Mutating a nanobody against a Eubacterium phosphoesterase

The target was a phosphoesterase from Eubacterium: MKKVIIISDSHGNLDNVRKIVEKEKNYDMVIHLGDLIGQDDLLKEICKCEIKCVRGNCDLMSENPLFDVVEVEKNKIFITHGHCFGVNFGVEKLCYAAEEEGCKIAMYGHTHYPANSVYGGIIVVNPGSVSQPRQLNHKPTYGILTVDDSGKLDVRIQYV

The starting nanobody, numbered sequentially rather than by an antibody scheme: DVQLQESGGGSVQAGGSLTLSCTASGLIFTIYLTGWYRQAPGKERELIATIFSSGRKHYKDSVQGRFIITRDNTGDNTKSTVTLQMNRLKPEDTAVYYCNTVRTNQPGQTWGQGTRVTVSS

In silico complex, binder last:
């Protein structure tokens, strides 16, 4: 079984990421979906595992890519912050890009609202903001993706 | 850097046709996809057609079969033109139409100023 922690929109505050790694303990990868605000080295220090990052709209000096494809146990995952795909107007363009790249999963951030749905056969996930949530209860969130030995996917949103 | 200009809007009676153009200039080889959006009065902006650099196309159901998106990337690396041929227009197609690009190398989206389409009954 592979376990991936999905976080986004930390906006210069990784305190809750420390809580997440202590809580989850056993994980294989961390995906950060952008607005990391230059804390790439600190994130690596905290997580101590393979990390995949994409550039958010607030990451003005970042060399991280605007979008990427990550493979977990033969499952291709399209990752992006989402601002360049217009996710505030809907997830259609994001999902078309995921399909173009051969992905069945698309992950985005930017909105600070957690989401877990399906659009056009694409699993679409936003972990919400790990530090600056905008949904009604204002509780910080993150995502967990698990892939079992048979290749079955599970994705869920968690409160910090 | 990429600059976008929309053109081709106007007024037409229901059942008519219009062709919109989105001309991109600058670093056009960085364009990953181009999308056409529209915004009717009092409505949110909606994506209606998309074309990837690969040529793959997508349409919103409401325009499928009536609208045709195409791209002309002639061997001139200074311009790329994406057109939206709109056929069998209906009054509900009345909106400001915007083109927008996703680029591989730059943050954010590039938007044009929009071009107005009015379809009278």
């Amino acid at each position: 079984m592979k376990k991936v922690i999905i976080i986004s929109d930390s906006h210069g505050n990784l305190d809750n990421v420390r809580k997440i790694v202590e809580k989850e303990k056993n994980y294989d990868m961390v995906i950060h979906l952008g607005d990391l605000i230059g804390q790439d080295d600190l994130l690596k220090e905290i997580c101590k595992c393979e990390i995949k990052c994409v550039r958010g709209n607030c990451d003005l000096m970042s060399e991280n890519p605007l979008f990427d494809v990550v493979e977990v146990e033969k499952n291709k995952i399209f990752i992006t912050h989402g601002h360049c795909f217009g996710v505030n107007f809907g997830v259609e363009k994001l999902c078309y890009a995921a399909e173009e790249e051969g992905c069945k999963i698309a992950m985005y951030g930017h909105t600070h609202y957690p989401a877990n749905s399906v659009y056009g056969g694409i699993i679409v996930v936003n972990p919400g903001s790990v530090s600056q949530p905008r949904q009604l209860n204002h509780k910080p969130t993150y995502g967990i993706l698990t892939v079992d030995d048979s290749g079955k996917l599970d994705v869920r949103i968690q409160y910090v | 850097d990429v600059q976008l200009q929309e053109s081709g809007g106007g007024s037409v009676q229901a059942g008519g046709s219009l062709t919109l153009s989105c001309t991109a200039s600058g670093l056009i080889f960085t364009i990953y996809l181009t999308g056409w959006y529209r915004q009717a009065p009092g409505k949110e902006r909606e994506l209606i057609a998309t074309i990837f650099s690969s040529g793959r196309k997508h349409y919103k159901d409401s325009v499928q079969g009536r609208f045709i998106i195409t791209r002309d990337n002639t061997g001139d690396n200074t311009k790329s033109t994406v057109t939206l041929q709109m056929n069998r227009l209906k009054p509900e197609d009345t909106a400001v139409y915007y083109c927008n690009t996703v680029r591989t190398n730059q943050p954010g989206q590039t938007w044009g100023q929009g071009t107005r389409v009015t379809v009278s009954s």

Every structure and binding effect described here was predicted by computation, not measured.

The first trial was His58Asn/Gln106Ser. His58 in CDR2 rested against the target's Tyr96, and Gln106 in CDR3 grazed its Leu66. The modelled interface improved, and the variant became the incumbent. Asn58 kept the Tyr96 contact, and Ser106 brushed the target's Arg55 and Leu66. The binder's Thr50 now met Tyr96, and its Arg56 hydrogen-bonded to the target's Glu99 backbone. Smaller side chains may have let CDR2 settle closer.

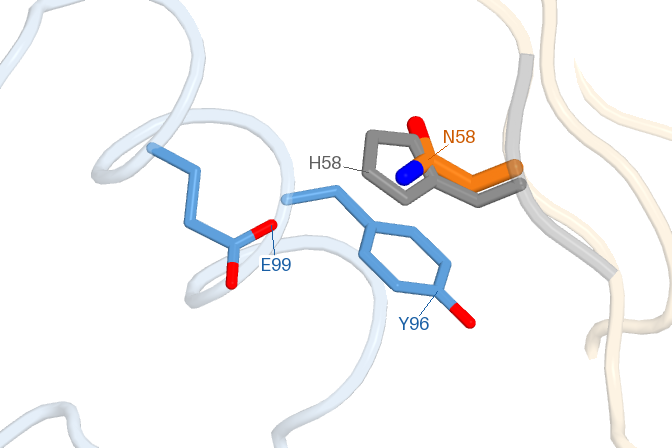
His58Asn beside the target's Tyr96 and Glu99, with the old side chain gray, the new one orange and target residues blue. These views use one predicted model apiece and draw its polar contacts as dashes; only those that persist from model to model count as bonds in the text.

Next came Arg56Lys/Ser106Trp. Arg56 in CDR2 lay against the target's Glu99 and Glu100, holding Glu99 by a salt bridge and the backbone hydrogen bond; Ser106 skimmed Arg55 and Leu66. The modelled interface deteriorated sharply, and the pair was dropped. No reliable pose emerged. Lysine keeps the charge but offers fewer hydrogen bonds than arginine, and tryptophan may have been too bulky.

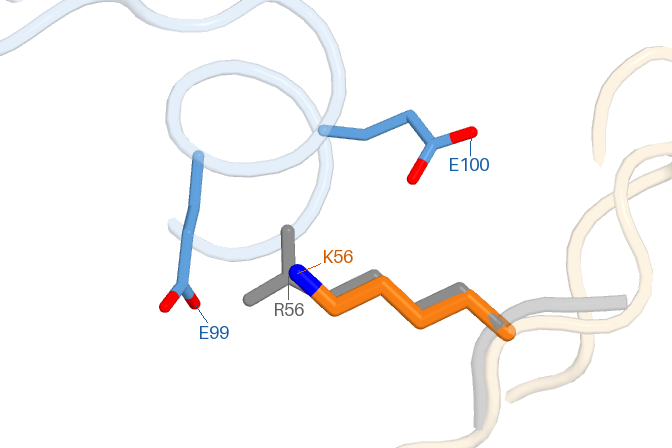
Arg56Lys with the target's Glu99 and Glu100.

Tyr32Gly/Asn58Asp replaced a CDR1 tyrosine that touched the target's Phe67 and Phe85 and hydrogen-bonded to Glu101, along with the asparagine at its Tyr96. A large deterioration of the modelled interface left the incumbent in place. The variant could not be positioned with confidence. Glycine removes both ring and hydroxyl, while aspartate brings negative charge toward a glutamate-rich helix; either could have been responsible.

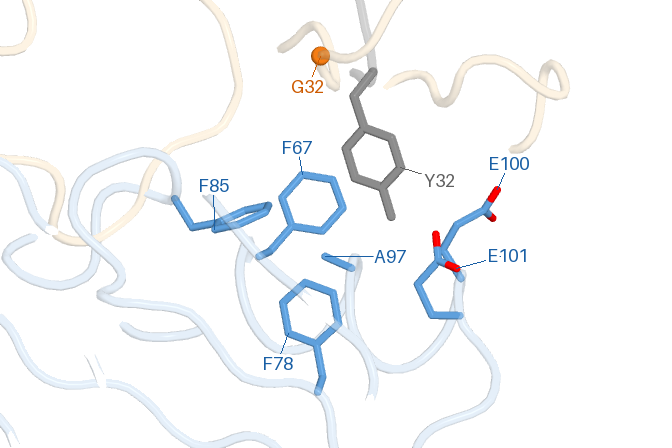
Tyr32Gly, laid onto the earlier design's pose, with the target's Phe67, Phe78, Phe85, Ala97, Glu100 and Glu101.

Gln109Asp changed a CDR3 residue that touched the target's Cys84 and hydrogen-bonded to the His83 backbone. This single mutation improved the modelled interface and was carried forward. Asp109 kept only the Cys84 contact, but the binder's Tyr37 came against the target's Lys93, and Arg56 gained a salt bridge to its Glu100. A negative charge near Lys93 may have helped, even without a direct salt bridge.

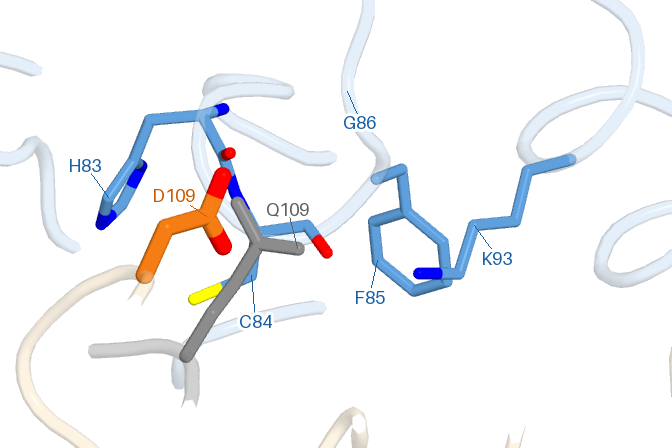
Gln109Asp with the target's His83, Cys84, Phe85, Gly86 and Lys93.

In Lys57Thr/Thr104Ala, the CDR2 lysine had no lasting target contact and the CDR3 threonine only grazed the target's Leu66. The modelled interface deteriorated greatly, so neither mutation was kept. Neither new residue engaged the target steadily, and the binder's Tyr32 lost its contact with Phe85. The old residues may have supported the loop shapes, since their own contacts hardly explain so large an effect.

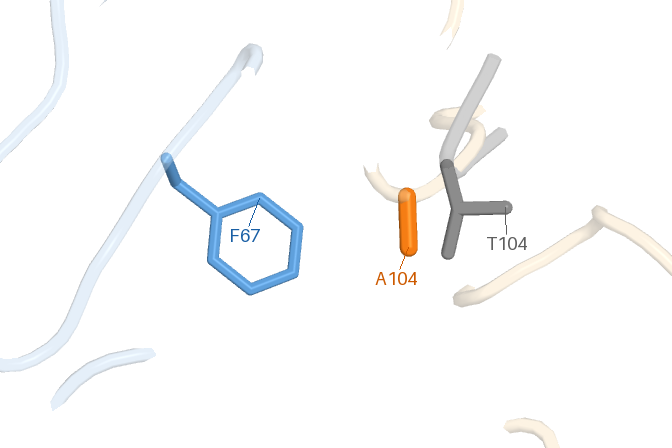
Thr104Ala with the target's Phe67.

Asn58His/Asp109Gln restored two starting residues, at positions touching the target's Tyr96 and Cys84 respectively. The modelled interface deteriorated, and the incumbent stood. Both contacts survived and Gln109 hydrogen-bonded to the target's Lys93, but the binder's framework Leu47 lost touch with Glu92. The result agreed with the earlier preference for aspartate over glutamine at 109.

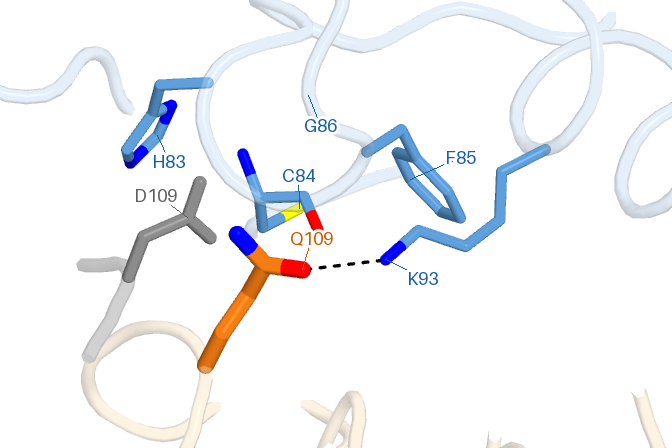
Asp109Gln with the target's His83, Cys84, Phe85, Gly86 and Lys93.

Ser54Lys/Arg56Ile altered two CDR2 residues: Ser54 hydrogen-bonded to the target's Glu100, and Arg56 formed salt bridges with Glu99 and Glu100. The modelled interface deteriorated severely, and both mutations were discarded. There was no dependable pose to inspect. Isoleucine cannot pair with a carboxylate, and a long lysine at 54 probably could not replace the short serine's hydrogen bond.

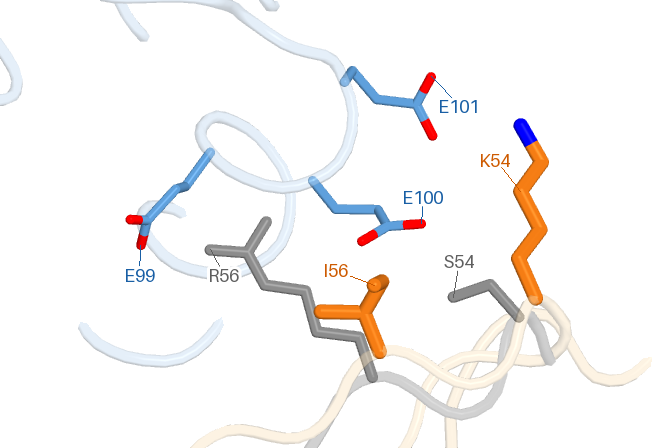
Ser54Lys and Arg56Ile with the target's Glu99, Glu100 and Glu101.

Val102Leu/Pro107Asn followed, both in CDR3. Val102 sat against the target's Cys84 and Phe85, and the backbone of Pro107 hydrogen-bonded to its His83. The modelled interface improved, making this the new incumbent. Leu102 kept the same partners, while Asn107 traded the hydrogen bond for light contacts with the target's Arg55, Leu60, Leu66, His83 and Cys84. The binder lost the Tyr37 contact with Lys93 and the Arg56 salt bridge to Glu100. Fuller hydrophobic packing or a freer loop may have outweighed those losses.

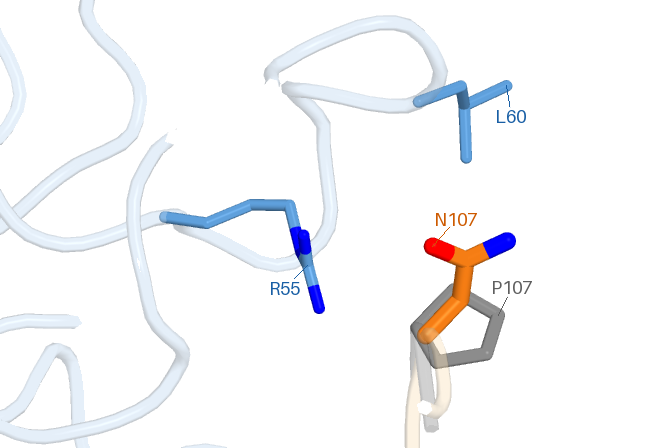
Pro107Asn with the target's Arg55 and Leu60.

Leu102Val/Asp109Glu shortened the residue against the target's Cys84 and Phe85 and lengthened one that skimmed His83, Cys84 and Lys93. The modelled interface was essentially unchanged, and the incumbent was retained. Val102 held the same contacts, Glu109 touched Cys84 and formed a salt bridge with Lys93, and the binder's Tyr37 hydrogen-bonded to that lysine. The mutations may each have mattered little, or offset one another.

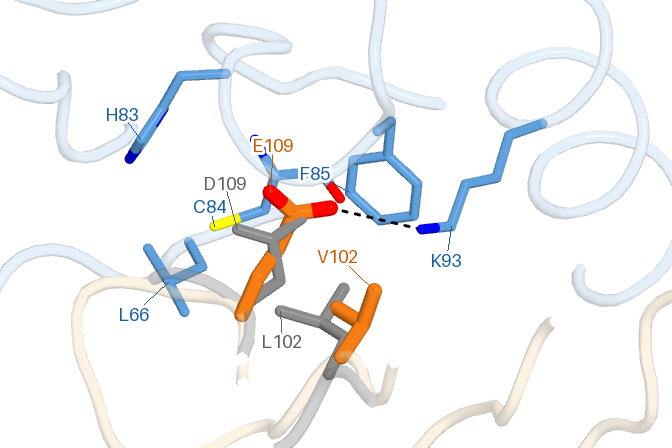
Leu102Val and Asp109Glu with the target's Leu66, His83, Cys84, Phe85 and Lys93.

Thr30Ser concerned a CDR1 residue with no persistent target contact. The modelled interface stayed about the same, and Thr30 remained. Serine made no lasting contact either, so the missing methyl group probably had little to do with the interface.

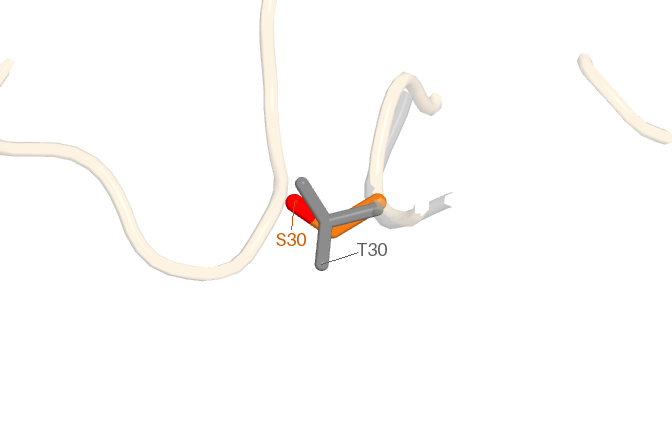
Thr30Ser, with no target residue close enough to be drawn.

Asp109Thr replaced the aspartate that lightly touched the target's His83, Cys84 and Lys93. The modelled interface deteriorated, so aspartate stayed. Thr109 rested on Cys84, and the binder's Tyr37 gained a hydrogen bond to Lys93. As with glutamine, a neutral residue fell short of aspartate despite making contacts, suggesting that charge mattered here.

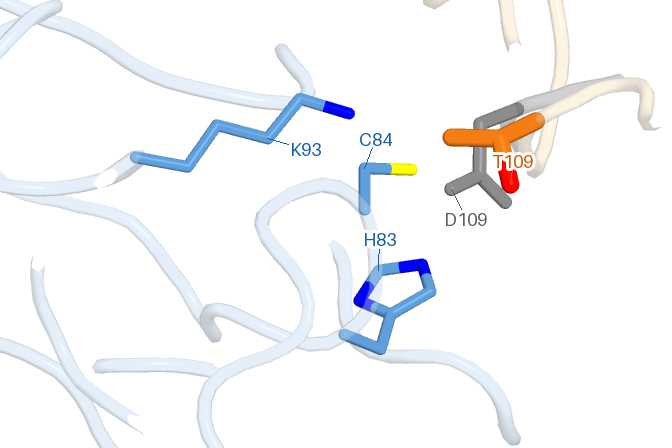
Asp109Thr with the target's His83, Cys84 and Lys93.

Asn107Asp/Asp109Tyr changed the asparagine that brushed the target's Arg55, Leu60, Leu66, His83 and Cys84, and the aspartate near its Lys93. The modelled interface deteriorated drastically, and the variant was set aside. Its placement was uncertain. An aromatic ring may have crowded position 109, and a charge at 107 was perhaps a poor substitute, lying beside the target's leucines.

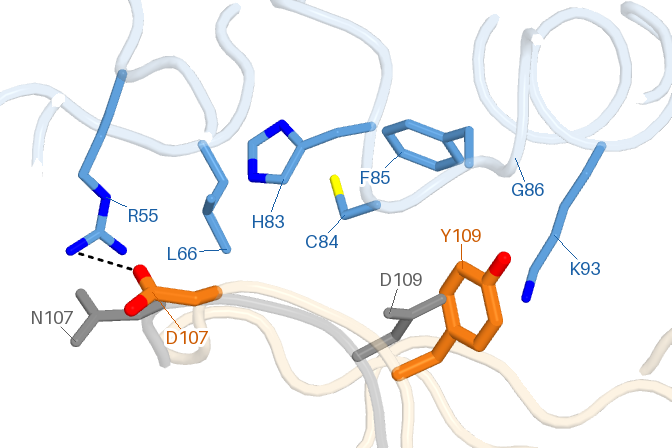
Asn107Asp and Asp109Tyr with the target's Arg55, Leu66, His83, Cys84, Phe85, Gly86 and Lys93.

In Tyr59Arg/Ser106Leu, the CDR2 tyrosine grazed the target's Tyr96, and the serine's backbone now hydrogen-bonded to its Arg55. The modelled interface deteriorated, leaving the incumbent as it was. Arg59 still skimmed Tyr96, but Leu106 lost the hydrogen bond and only brushed Leu66. The larger side chain may have shifted the loop, though an effect of Arg59 could not be excluded.

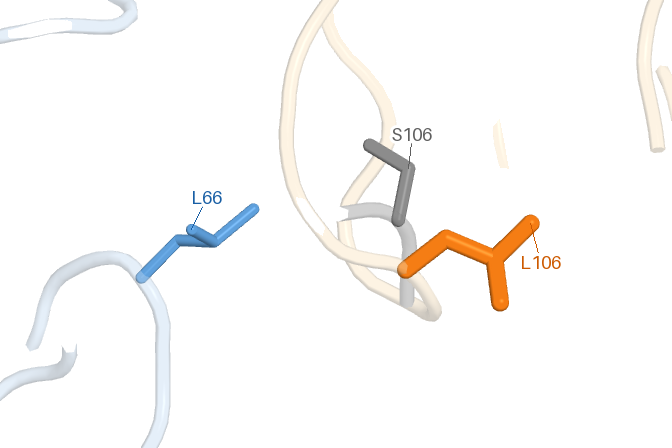
Ser106Leu with the target's Leu66.

Asn100Gln/Asp109Glu lengthened two CDR3 side chains. Asn100 hydrogen-bonded to the target's Lys93, and Asp109 lay lightly against His83, Cys84 and Lys93. The modelled interface deteriorated, and the pair was not adopted. Gln100 kept its hydrogen bond and the binder's Tyr37 added another to Lys93, but Glu109 met Cys84 without forming the earlier salt bridge. Arg56 also lost its bond to the target's Glu99 backbone. Two longer residues around one lysine may have displaced the binder.

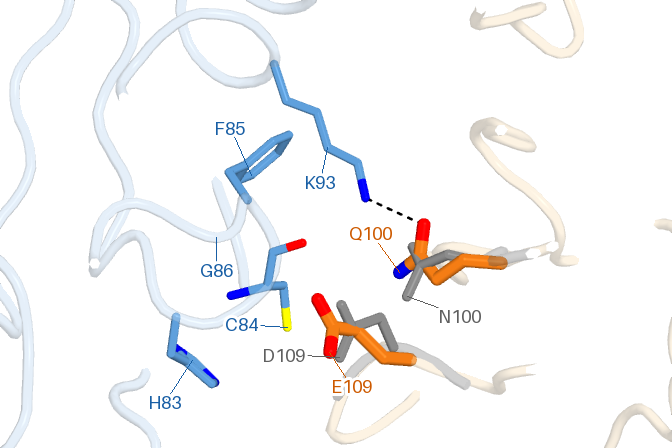
Asn100Gln and Asp109Glu with the target's His83, Cys84, Phe85, Gly86 and Lys93.

Ser106Gly/Gly108Trp replaced the serine whose backbone bonded to the target's Arg55 and a CDR3 glycine that grazed its Cys84. The modelled interface deteriorated substantially, and the incumbent held. Gly106 merely skimmed Leu66 and Cys84. Trp108 hydrogen-bonded to the Cys84 backbone and pressed against Lys93, while the binder's Lys60 gained a salt bridge to the target's Glu92. However, the binder's Leu33 and Asn100 lost Lys93, and Arg56 lost the Glu99 backbone bond. The bulky ring plausibly made its contacts at the expense of established ones.

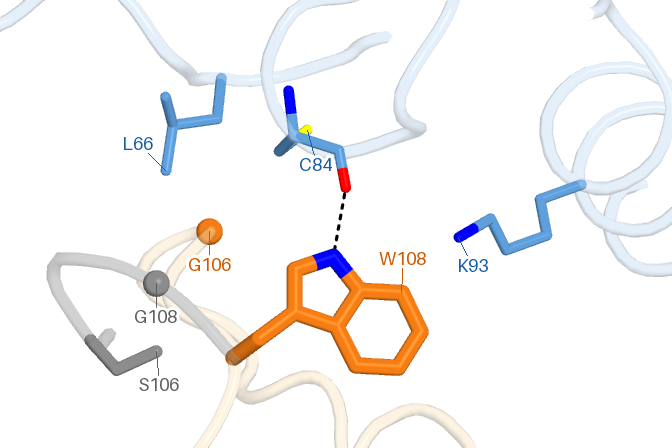
Ser106Gly and Gly108Trp with the target's Leu66, Cys84 and Lys93, the old binder laid onto the new pose.

The best design carried His58Asn/Val102Leu/Gln106Ser/Pro107Asn/Gln109Asp. Its modelled interface was confidently predicted and greatly improved over the start.

Its sequence was: DVQLQESGGGSVQAGGSLTLSCTASGLIFTIYLTGWYRQAPGKERELIATIFSSGRKNYKDSVQGRFIITRDNTGDNTKSTVTLQMNRLKPEDTAVYYCNTLRTNSNGDTWGQGTRVTVSS

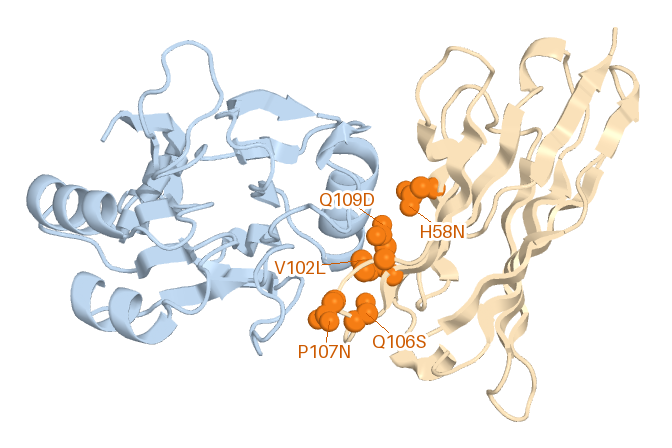
The final complex, with the target pale blue, the binder pale orange and side chains that differ from the start as orange spheres.

The predictions favored a binder that covered the target's helical face and neighboring loops. On the helix, the binder's Leu47, Thr50, Phe52 and Asn58 surrounded the target's Tyr96. The acidic Glu99 and Glu100 were met by a short hydrogen-bonding residue and an arginine, the binder's Ser54 and Arg56. The target's Lys93 took hydrophobic contact from Leu33 and Leu47 and a hydrogen bond from Asn100, with an acidic residue preferred nearby at binder position 109.

At the loops, the models favored the binder's aromatic Tyr32 against the target's Phe67 and Phe85, with a hydrogen bond to Glu101, and an aliphatic residue at binder position 102 against Cys84 and Phe85. The framework Trp111 covered the target's Phe89, and the small Ser106 offered its backbone to Arg55. The predictions argued against bulk at binder positions 106, 108 and 109, loss of the charge at 109, and replacement of Tyr32, Ser54 or Arg56. Most of these lessons came from paired mutations; only the preference for aspartate over glutamine or threonine at 109 was shown in isolation.